# Design review: a nanobody against Aspergillus 4a-hydroxytetrahydrobiopterin dehydratase

The target is 4a-hydroxytetrahydrobiopterin dehydratase from Aspergillus. The site is a mostly helical surface where hydrophobic side chains lie among charged ones, and the binder is a 113-residue nanobody. Every structure and binding outcome here is computed, and none is measured in the lab.

Target sequence: MASTNAAQWSEGTDHAEADPLLNTLLQQGWQLNDDANAIRKYFRFNTYTKVMDYANCIAIKSKRANHHSELTLKARSVTVLWTTHVPKGLSMKDLRMAEFCEMAAKEMVLAVEGGQEEECGPCGG

Starting nanobody: EVQLVESGGGVVQPGGSLRLSCVASRITVSGRFWAWYRQTPGNQRDWLATIISDDKPYYADSVKGRFTVSRDNAKNTVYLQMNSLRPEDTALYYCRDFPFDYWGQGTLVTVSS

The predicted pose of the binder on its target:
């Protein structure tokens, strides 16, 4: 039987701890990538100042945790992606940082609920 | 070691006001994120307010319009001005250097008739 949780966990991840947390994050709008080894979420903000405040908050926490995301910043949005490279996969660090991203969006910078991600991004520089 | 010391708590009647202070040592309050939380026995800490770059504040809905967060860089102090206090505001109040887990010891606010 196929697993009801399709995540590609980083080796050593405690599935009993990770599964409930991942399910909560998925309910909060996080999405697994095609390889199921990363989670990402699009956050919309009403002002560019909020975008930069949010991004700076995430960056400061990432440095303390020694775990870093991919951040894509646009005038009214931040897209955050968490994955673990060694061992490759989705880890508890990824999930805990996603939790922090939720807290920061709700308790600090007040992201807009339900903002829709744009489908077409610019070509990379 | 970073130390945060809250003060200014006390007993006040409903409708009253208090100003809480959080004095930081070994770090500056300027250019950082500072947050206030409160906690009642048996519950998790509730976020109240955060002050970030350019002294911009963010507030929880439960306190918006009644509480004001500010900072005084010369005194290395962050403030929480609490007006129109209600019995449900009774709690232990904490300040925090937000992205980090530096917390103060708390200062008790009791709102009762």

Numbering is sequential along each chain and follows no antibody scheme. At the start, the nanobody's Phe33 (CDR1) and Phe98 (CDR3) lie against target Cys57 and Met108. Its framework Trp47 and CDR2 Thr50 hydrogen-bond to the backbone of target Glu107. The rest of CDR2 reaches toward target Lys50 and Asp53, and CDR3 extends to target Ile60 and Arg64.

Each step edits the current lead, initially the starting nanobody, and edits carry forward only when they make a new lead. Edited residues always belong to the nanobody.

Step 1. Thr50→Ser changes a CDR2 residue that bonds to the backbone of target Glu107 and rests on target Met108. The predicted complex is likely no different in strength from the current lead's. Ser50 still touches target Met108 and now bonds to that residue's backbone, while the nanobody's Ile52 reaches target Val109. A small hydroxyl side chain seems sufficient, but Thr50 stays.

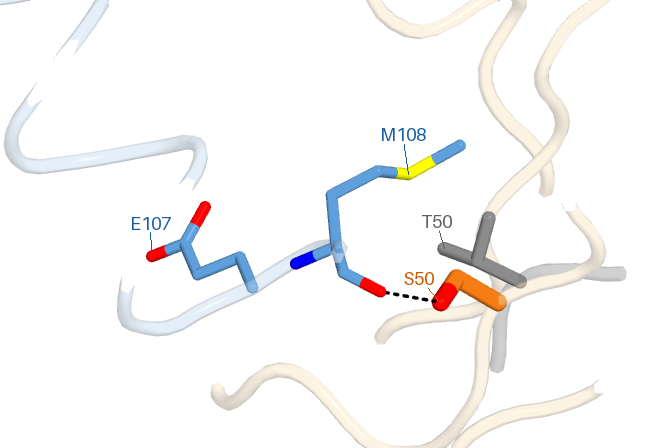
Thr50→Ser beside target Glu107 and Met108, with the old side chain gray, the new one orange and target residues blue. In every panel, a dashed line is a polar contact in that particular model; only those that persist from model to model count as bonds in the text.

Step 2. Arg96→Leu and Phe98→Tyr both alter CDR3. Arg96 grazes target Met103, and Phe98 sits against target Cys57, Phe100, Met103 and Met108. In silico, the pair should lower affinity. The variant has no reliable placement on the target. A hydroxyl may be unwelcome in that hydrophobic patch, or the arginine may be missed.

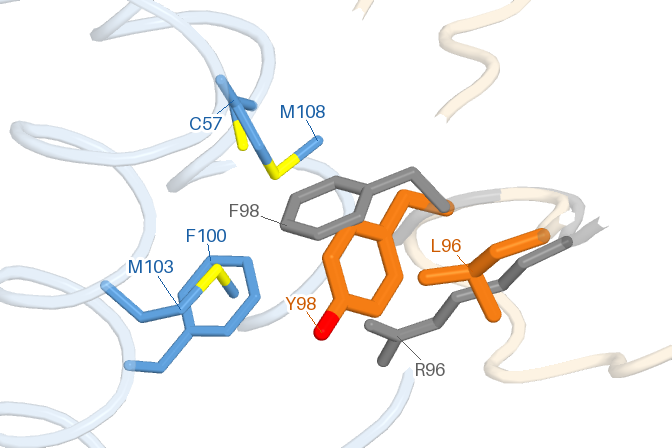
Phe98→Tyr and Arg96→Leu with target Cys57, Phe100, Met103 and Met108.

Step 3. Pro99→Ala replaces a CDR3 residue resting on target Ile60. The short version: likely better predicted binding, and this becomes the current lead. The Ala99 backbone hydrogen-bonds to target Lys61, and the nanobody's Phe98 adds contact with target Glu107. Removing the proline ring probably lets the loop settle into a position where that bond can form.

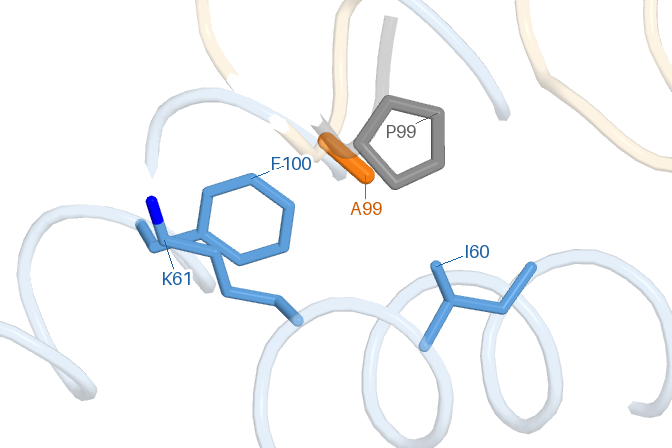
Pro99→Ala with target Ile60, Lys61 and Phe100.

Step 4. Phe33→Trp, Arg96→Glu and Phe98→Trp come together. Phe33 touches target Cys57, Ile60 and Met108, and Arg96 brushes target Met103 and Glu107. Phe98 meets target Phe100, Met103, Ala104, Glu107 and Met108. Built from the current lead, this variant is predicted to be a far weaker binder. No dependable pose emerges. Two larger rings could crowd the interface, and Glu96 could repel target Glu107, but these effects cannot be separated.

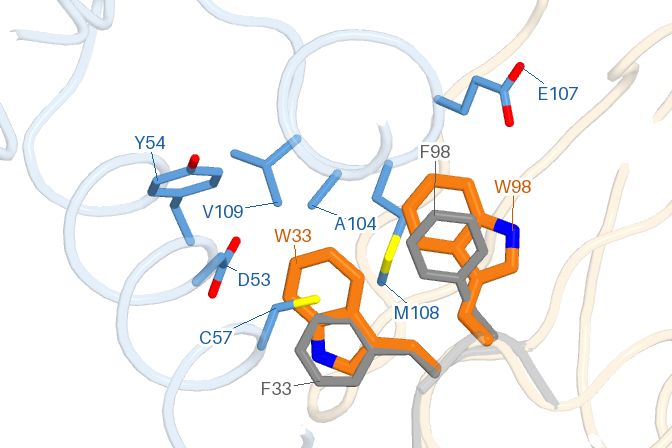
Phe98→Trp and Phe33→Trp laid onto the earlier design's pose, near target Cys57, Ala104, Glu107 and Met108.

Step 5. Thr50→Trp puts a large ring where threonine meets target Met108 and the backbone of target Glu107. Computed against the current lead, the outcome is strongly negative for binding. The binding position becomes uncertain. A residue this close to the target's main chain probably has no room for an indole.

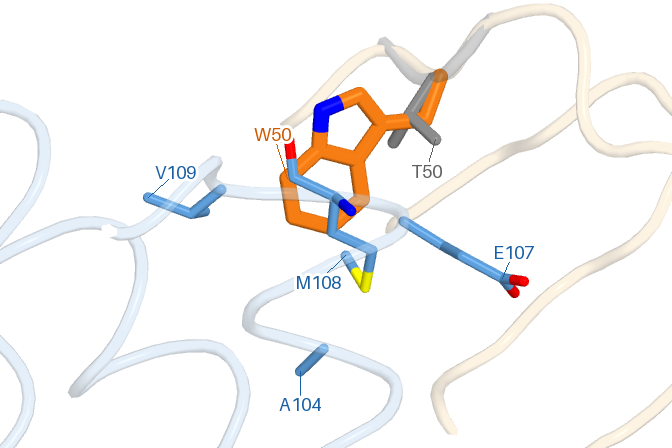
Thr50→Trp laid onto the earlier design's pose, with target Ala104, Glu107, Met108 and Val109.

Step 6. Arg96→Ser shortens a side chain that only skims target Met103 and Glu107. The modelled complex is likely much looser than with the current lead, and it has no trustworthy pose. Such light contacts do not explain so large a loss. Arginine may support the shape of CDR3 or offset the charge of target Glu107.

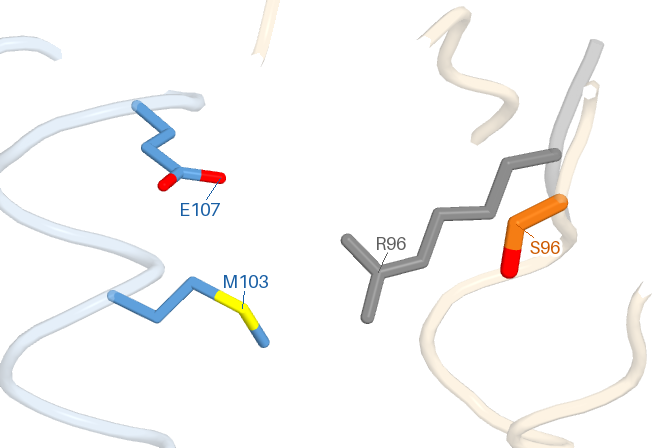
Arg96→Ser with target Met103 and Glu107.

Step 7. Tyr58→Phe removes a hydroxyl in CDR2. The tyrosine now hydrogen-bonds to target Asp53 and lies along target Lys50, Met108, Val109 and Leu110. In silico, the edit should reduce affinity. Phe58 touches target Asp53, Met108 and Val109 without the bond, and the nanobody's Phe98 loses contact with target Glu107. The hydroxyl probably anchors the ring at the polar edge of the patch.

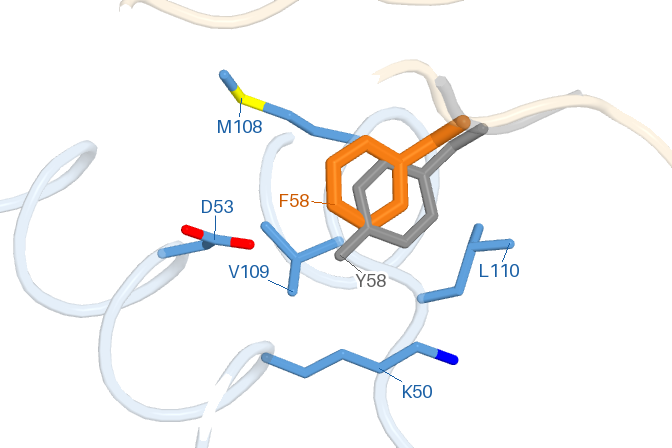
Tyr58→Phe with target Lys50, Asp53, Met108, Val109 and Leu110.

Step 8. Thr50→Asn puts an amide at the position touching target Met108 and bonding to the backbone of target Glu107. In short, the prediction is much worse binding. The nanobody finds no convincing placement. Polarity alone appears insufficient, perhaps because the amide is longer than serine or threonine and bonds with a different geometry.

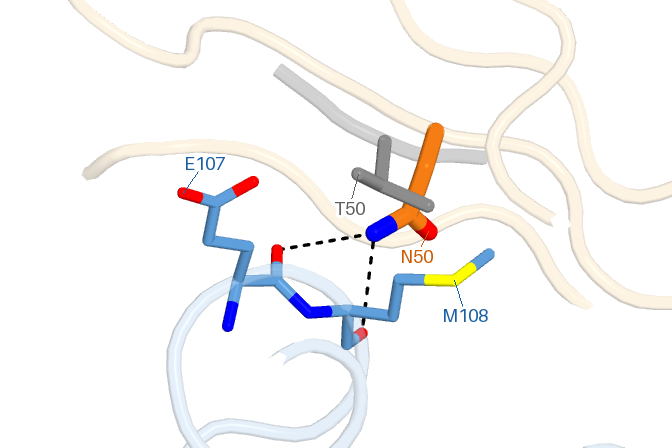
Thr50→Asn with target Glu107 and Met108.

Step 9. Tyr58→Leu and Tyr59→Phe change CDR2 neighbours. Tyr58 bonds to target Asp53 and covers target Lys50 and Met108 through Leu110, while Tyr59 just reaches target Leu110. This variant of the current lead is expected to be the weaker binder. Leu58 keeps only the hydrophobic partners, and Phe59 has no lasting contact. The nanobody's Ser53 gains a bond to target Asp53, but its Ala99 loses the bond to target Lys61, and its Phe33 trades target Ile60 for Asp53. The interface seems to shift without making up for the lost tyrosine.

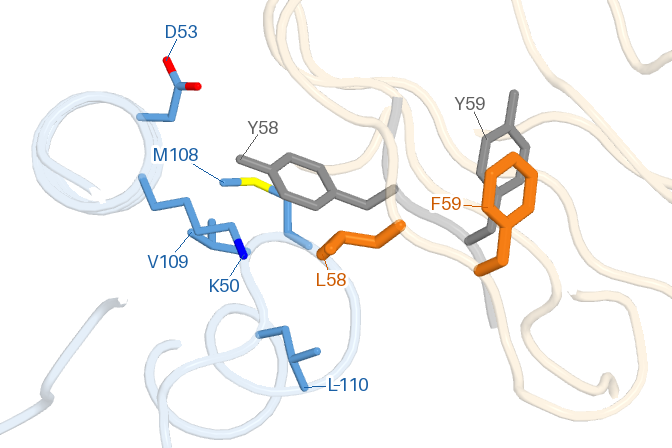
Tyr58→Leu and Tyr59→Phe with target Lys50, Asp53, Met108, Val109 and Leu110.

Step 10. Phe100→Tyr adds a hydroxyl to the nanobody's CDR3 ring that lies against target Arg64. Relative to the current lead, the computed outcome is flat for binding. Tyr100 makes the same contact, and its hydroxyl finds no partner on the target. Either ring appears to serve, and the phenylalanine stays.

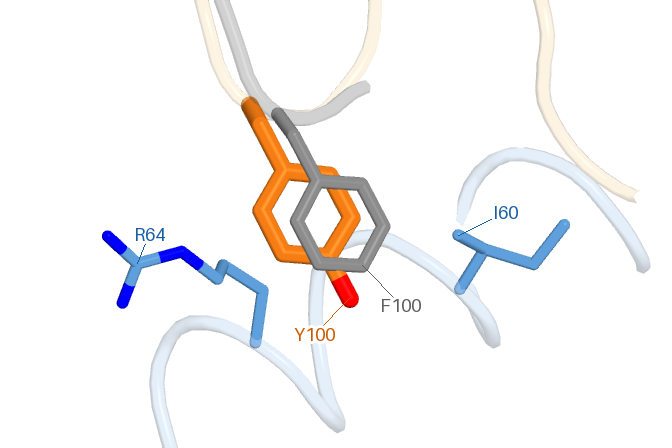
The nanobody's Phe100→Tyr with target Ile60 and Arg64.

Step 11. Arg96→Asn accompanies Phe98→Tyr. Arg96 lightly touches target Met103 and Glu107, and Phe98 fills the patch around target Phe100, Met103, Ala104 and Met108. The predicted complex is likely looser than the current lead's. Asn96 makes no steady contact. Tyr98 gains a backbone bond to target Lys61 but keeps only target Phe100 and Met108 from its old patch, and the nanobody's Arg32 comes close to target Arg64. Thinner packing and charge repulsion may both contribute, and neither edit can be singled out.

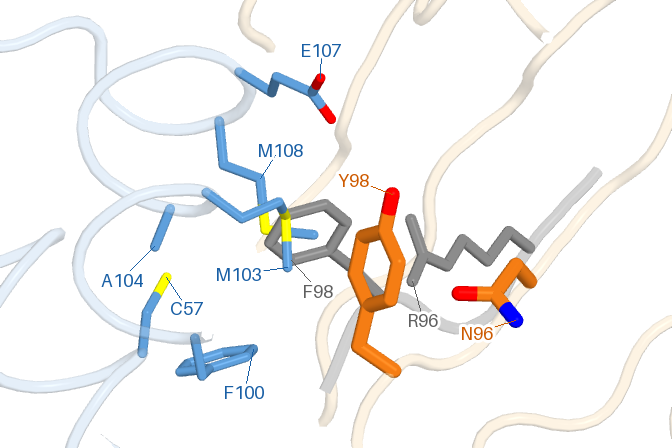
Phe98→Tyr and Arg96→Asn with target Phe100, Met103, Ala104, Glu107 and Met108.

Step 12. Lys56→Ser and Tyr58→Phe both alter CDR2. Lys56 grazes target Thr49 and Asp53, while Tyr58 bonds to that aspartate and lies over the patch around target Met108. In silico, the pair should lower affinity sharply. No reliable pose remains. The loss exceeds that for Phe58 alone, suggesting that serine adds to it by leaving target Asp53 with even less to pair with.

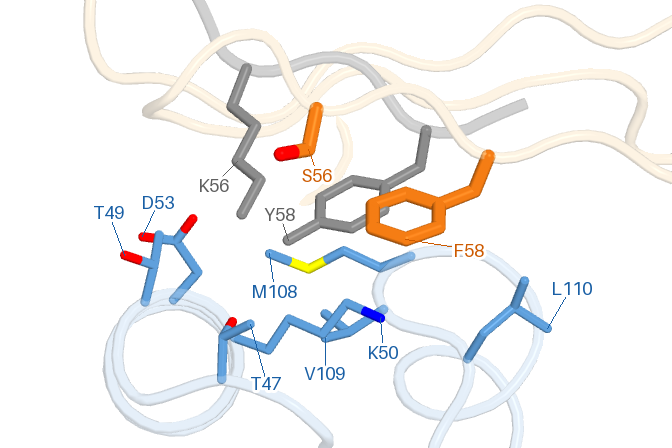
Tyr58→Phe and Lys56→Ser with target Thr49, Lys50, Asp53 and Met108.

Step 13. Ile52→Val and Lys56→Asn change two CDR2 residues facing target Asp53. Ile52 rests on it, and Lys56 only brushes it and target Thr49. The short version: predicted binding is likely better, and both edits enter the current lead. Val52 touches target Asp53 and Met108, Asn56 hydrogen-bonds to that aspartate, and the nanobody's Tyr58 also presses against it. Shorter side chains may let the loop sit closer, though the credit belongs to the pair.

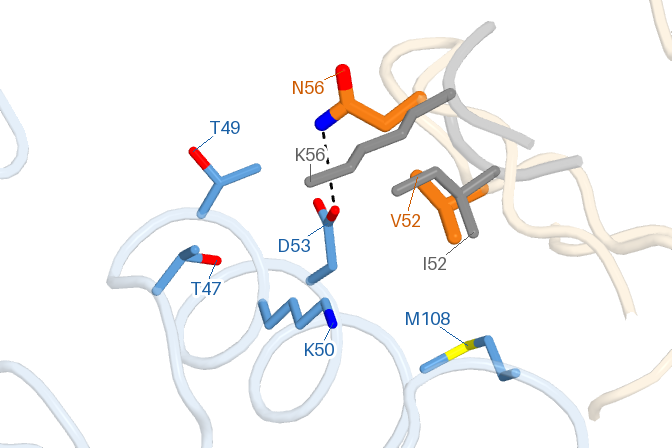
Ile52→Val and Lys56→Asn with target Thr49, Lys50, Asp53 and Met108.

Step 14. Ser53→Pro and Tyr58→Asp are made together. The nanobody's Ser53 hydrogen-bonds to target Asn56, and its Tyr58 bonds to target Asp53 while contacting target Lys50, Met108 and Val109. Derived from the current lead, the variant is predicted to be a much weaker binder. Pro53 only grazes target Asn56. Asp58 forms a salt bridge with target Lys50 and touches target Leu110, while the nanobody's Val52 loses target Met108. The salt bridge apparently cannot repay the lost hydrogen bonds and packing.

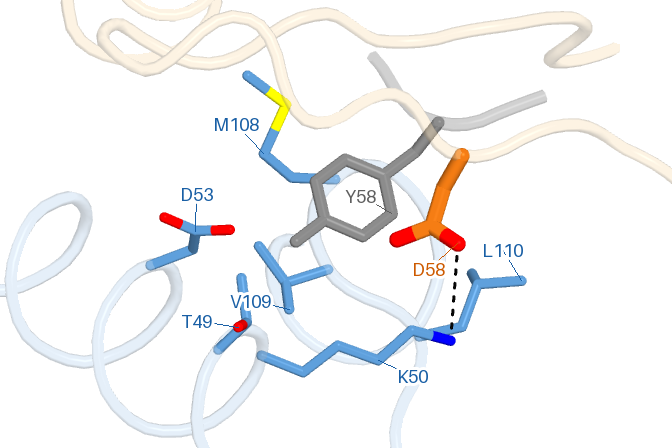
Tyr58→Asp with target Lys50, Asp53, Met108, Val109 and Leu110.

Step 15. Pro57→Thr, Phe98→Ile and Ala99→Val span CDR2 and CDR3. Pro57 has no steady target contact, and Phe98 meets target Cys57, Phe100, Met103, Ala104, Glu107 and Met108. Ala99 touches target Lys61 and bonds to it through the backbone. Computed against the current lead, the outcome is positive for binding, and all three edits carry forward. Thr57 stays clear of the target, and Ile98 keeps target Phe100, Met103 and Met108. Val99 retains the Lys61 bond and adds target Ile60. Compact branched side chains may fit this surface better, but no edit is isolated.

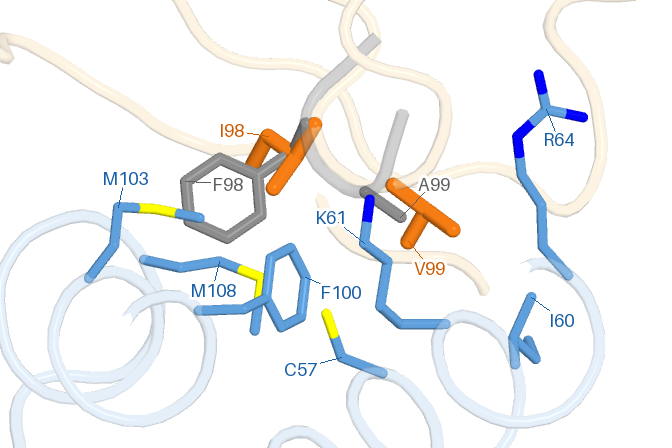
Phe98→Ile and Ala99→Val with target Ile60, Lys61, Phe100, Met103 and Met108.

Step 16. Trp34→Met, Asn56→Ser and Val99→Leu touch all three CDRs. Trp34 makes no steady target contact, Asn56 bonds to target Asp53, and Val99 touches target Ile60 and bonds to target Lys61. The modelled complex is likely far looser than with the current lead. Met34 stays off the target, Ser56 only skims target Thr49 and Asp53, and Leu99 touches target Ile60, Lys61 and Phe100 without the bond. The nanobody's Ile98 loses target Phe100, and its Phe33 loses target Asn56. The missing bonds may be responsible, as may a disturbed CDR1.

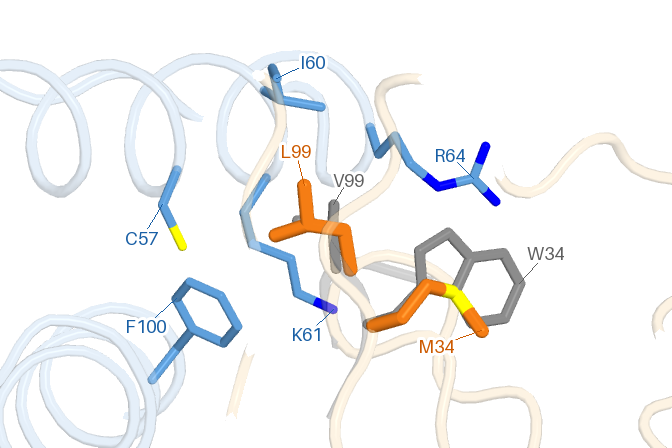
Val99→Leu and Trp34→Met with target Cys57, Ile60, Lys61, Arg64 and Phe100.

Step 17. Trp34→Met, Asn56→Thr and Val99→Ala alter the same positions: one off the interface, one bonded to target Asp53 and one meeting target Ile60 and Lys61. In silico, the set should greatly lower affinity. Met34 again makes no contact, and Thr56 and Ala99 only brush the target, losing both bonds, although the nanobody's Tyr102 gains one to target Arg64. Alanine served at position 99 earlier, so suspicion falls more on positions 34 and 56.

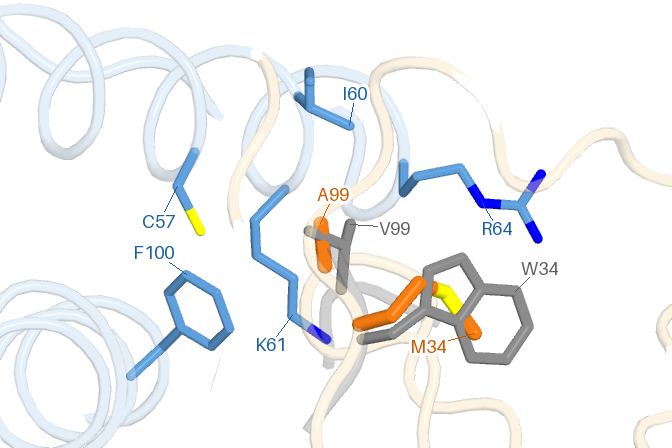
Val99→Ala and Trp34→Met with target Cys57, Ile60, Lys61, Arg64 and Phe100.

Step 18. Thr50→Asn is applied to the current lead, where threonine still touches target Met108 and bonds to the backbone of target Glu107. In brief, the prediction is worse binding. Asn50 keeps contact with target Met108 and moves its bond to that residue's backbone. Serine makes the same switch at no cost, so the amide's size or shape is the likelier problem.

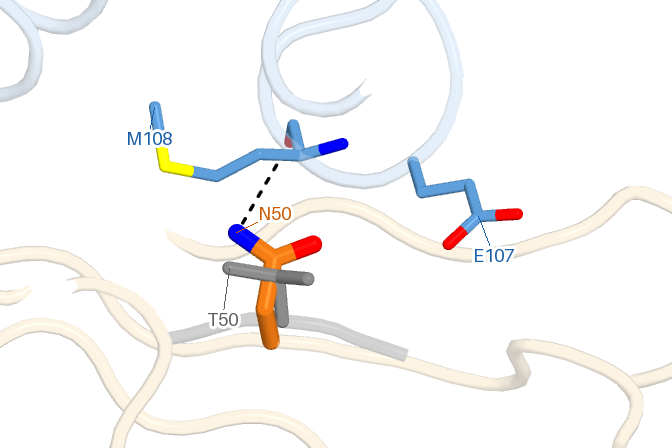
Thr50→Asn with target Glu107 and Met108.

Step 19. Tyr58→Ala removes the ring that bonds to target Asp53 and covers target Lys50, Met108 and Val109. Built from the current lead, this variant is expected to be a far weaker binder. Ala58 touches only target Leu110, and the nanobody's Ile98 loses target Phe100. Its Asn56 gains a bond to target Lys50, and its Asp54 moves away from the like-charged target Asp53, but neither appears to compensate. With phenylalanine costing less, this suggests that both ring and hydroxyl matter.

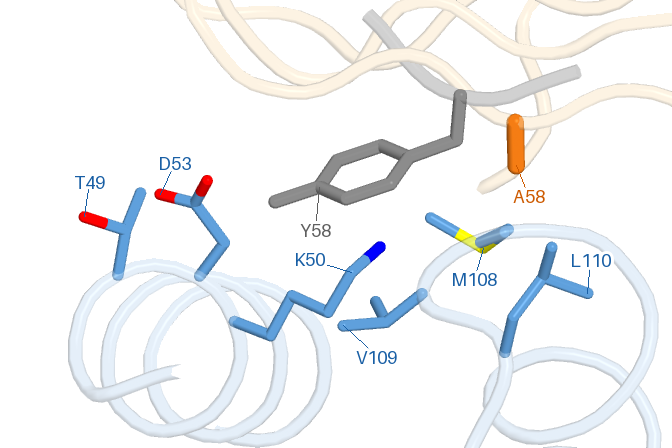
Tyr58→Ala with target Lys50, Asp53, Met108, Val109 and Leu110.

The best design overall comes from step 15 and differs from the start by Ile52→Val, Lys56→Asn, Pro57→Thr, Phe98→Ile and Pro99→Val. It is predicted to bind far better than the starting nanobody, with a confidently modelled interface.

Final nanobody: EVQLVESGGGVVQPGGSLRLSCVASRITVSGRFWAWYRQTPGNQRDWLATIVSDDNTYYADSVKGRFTVSRDNAKNTVYLQMNSLRPEDTALYYCRDIVFDYWGQGTLVTVSS

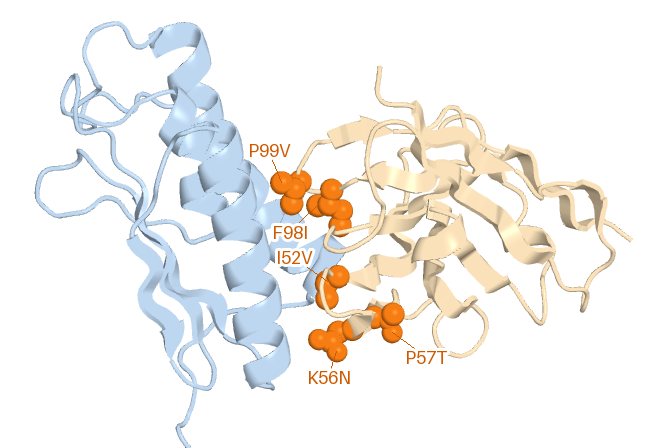
The whole final complex, with the target pale blue, the binder pale orange and side chains that differ from the start as orange spheres.

The predictions favor hydrophobic cover centred on target Met108, held in place by hydrogen bonds at its edges. The nanobody's Phe33, Val52, Tyr58 and Ile98 supply that cover, with Ile98 also reaching target Phe100 and Met103. Its Tyr37, Trp47 and Thr50 bond to target Glu107, and position 50 does best with a small hydroxyl side chain. Target Asp53 is best served by the nanobody's Tyr58 and Asn56. In CDR3, the predictions favor Arg96 despite its slight contact, a small nonpolar residue at 99 whose backbone bonds to target Lys61, and an aromatic ring at 100 against target Arg64.

They disfavor tryptophan or asparagine at nanobody position 50, proline at 99, and every tested replacement of Tyr58 or Arg96. Larger or more polar rings at 33 and 98, serine or threonine at 56, and methionine at 34 appear only in combined edits, so they warrant more tentative caution. The nanobody's Asp54 remains close to target Asp53, a possible repulsion that no edit at position 54 tests.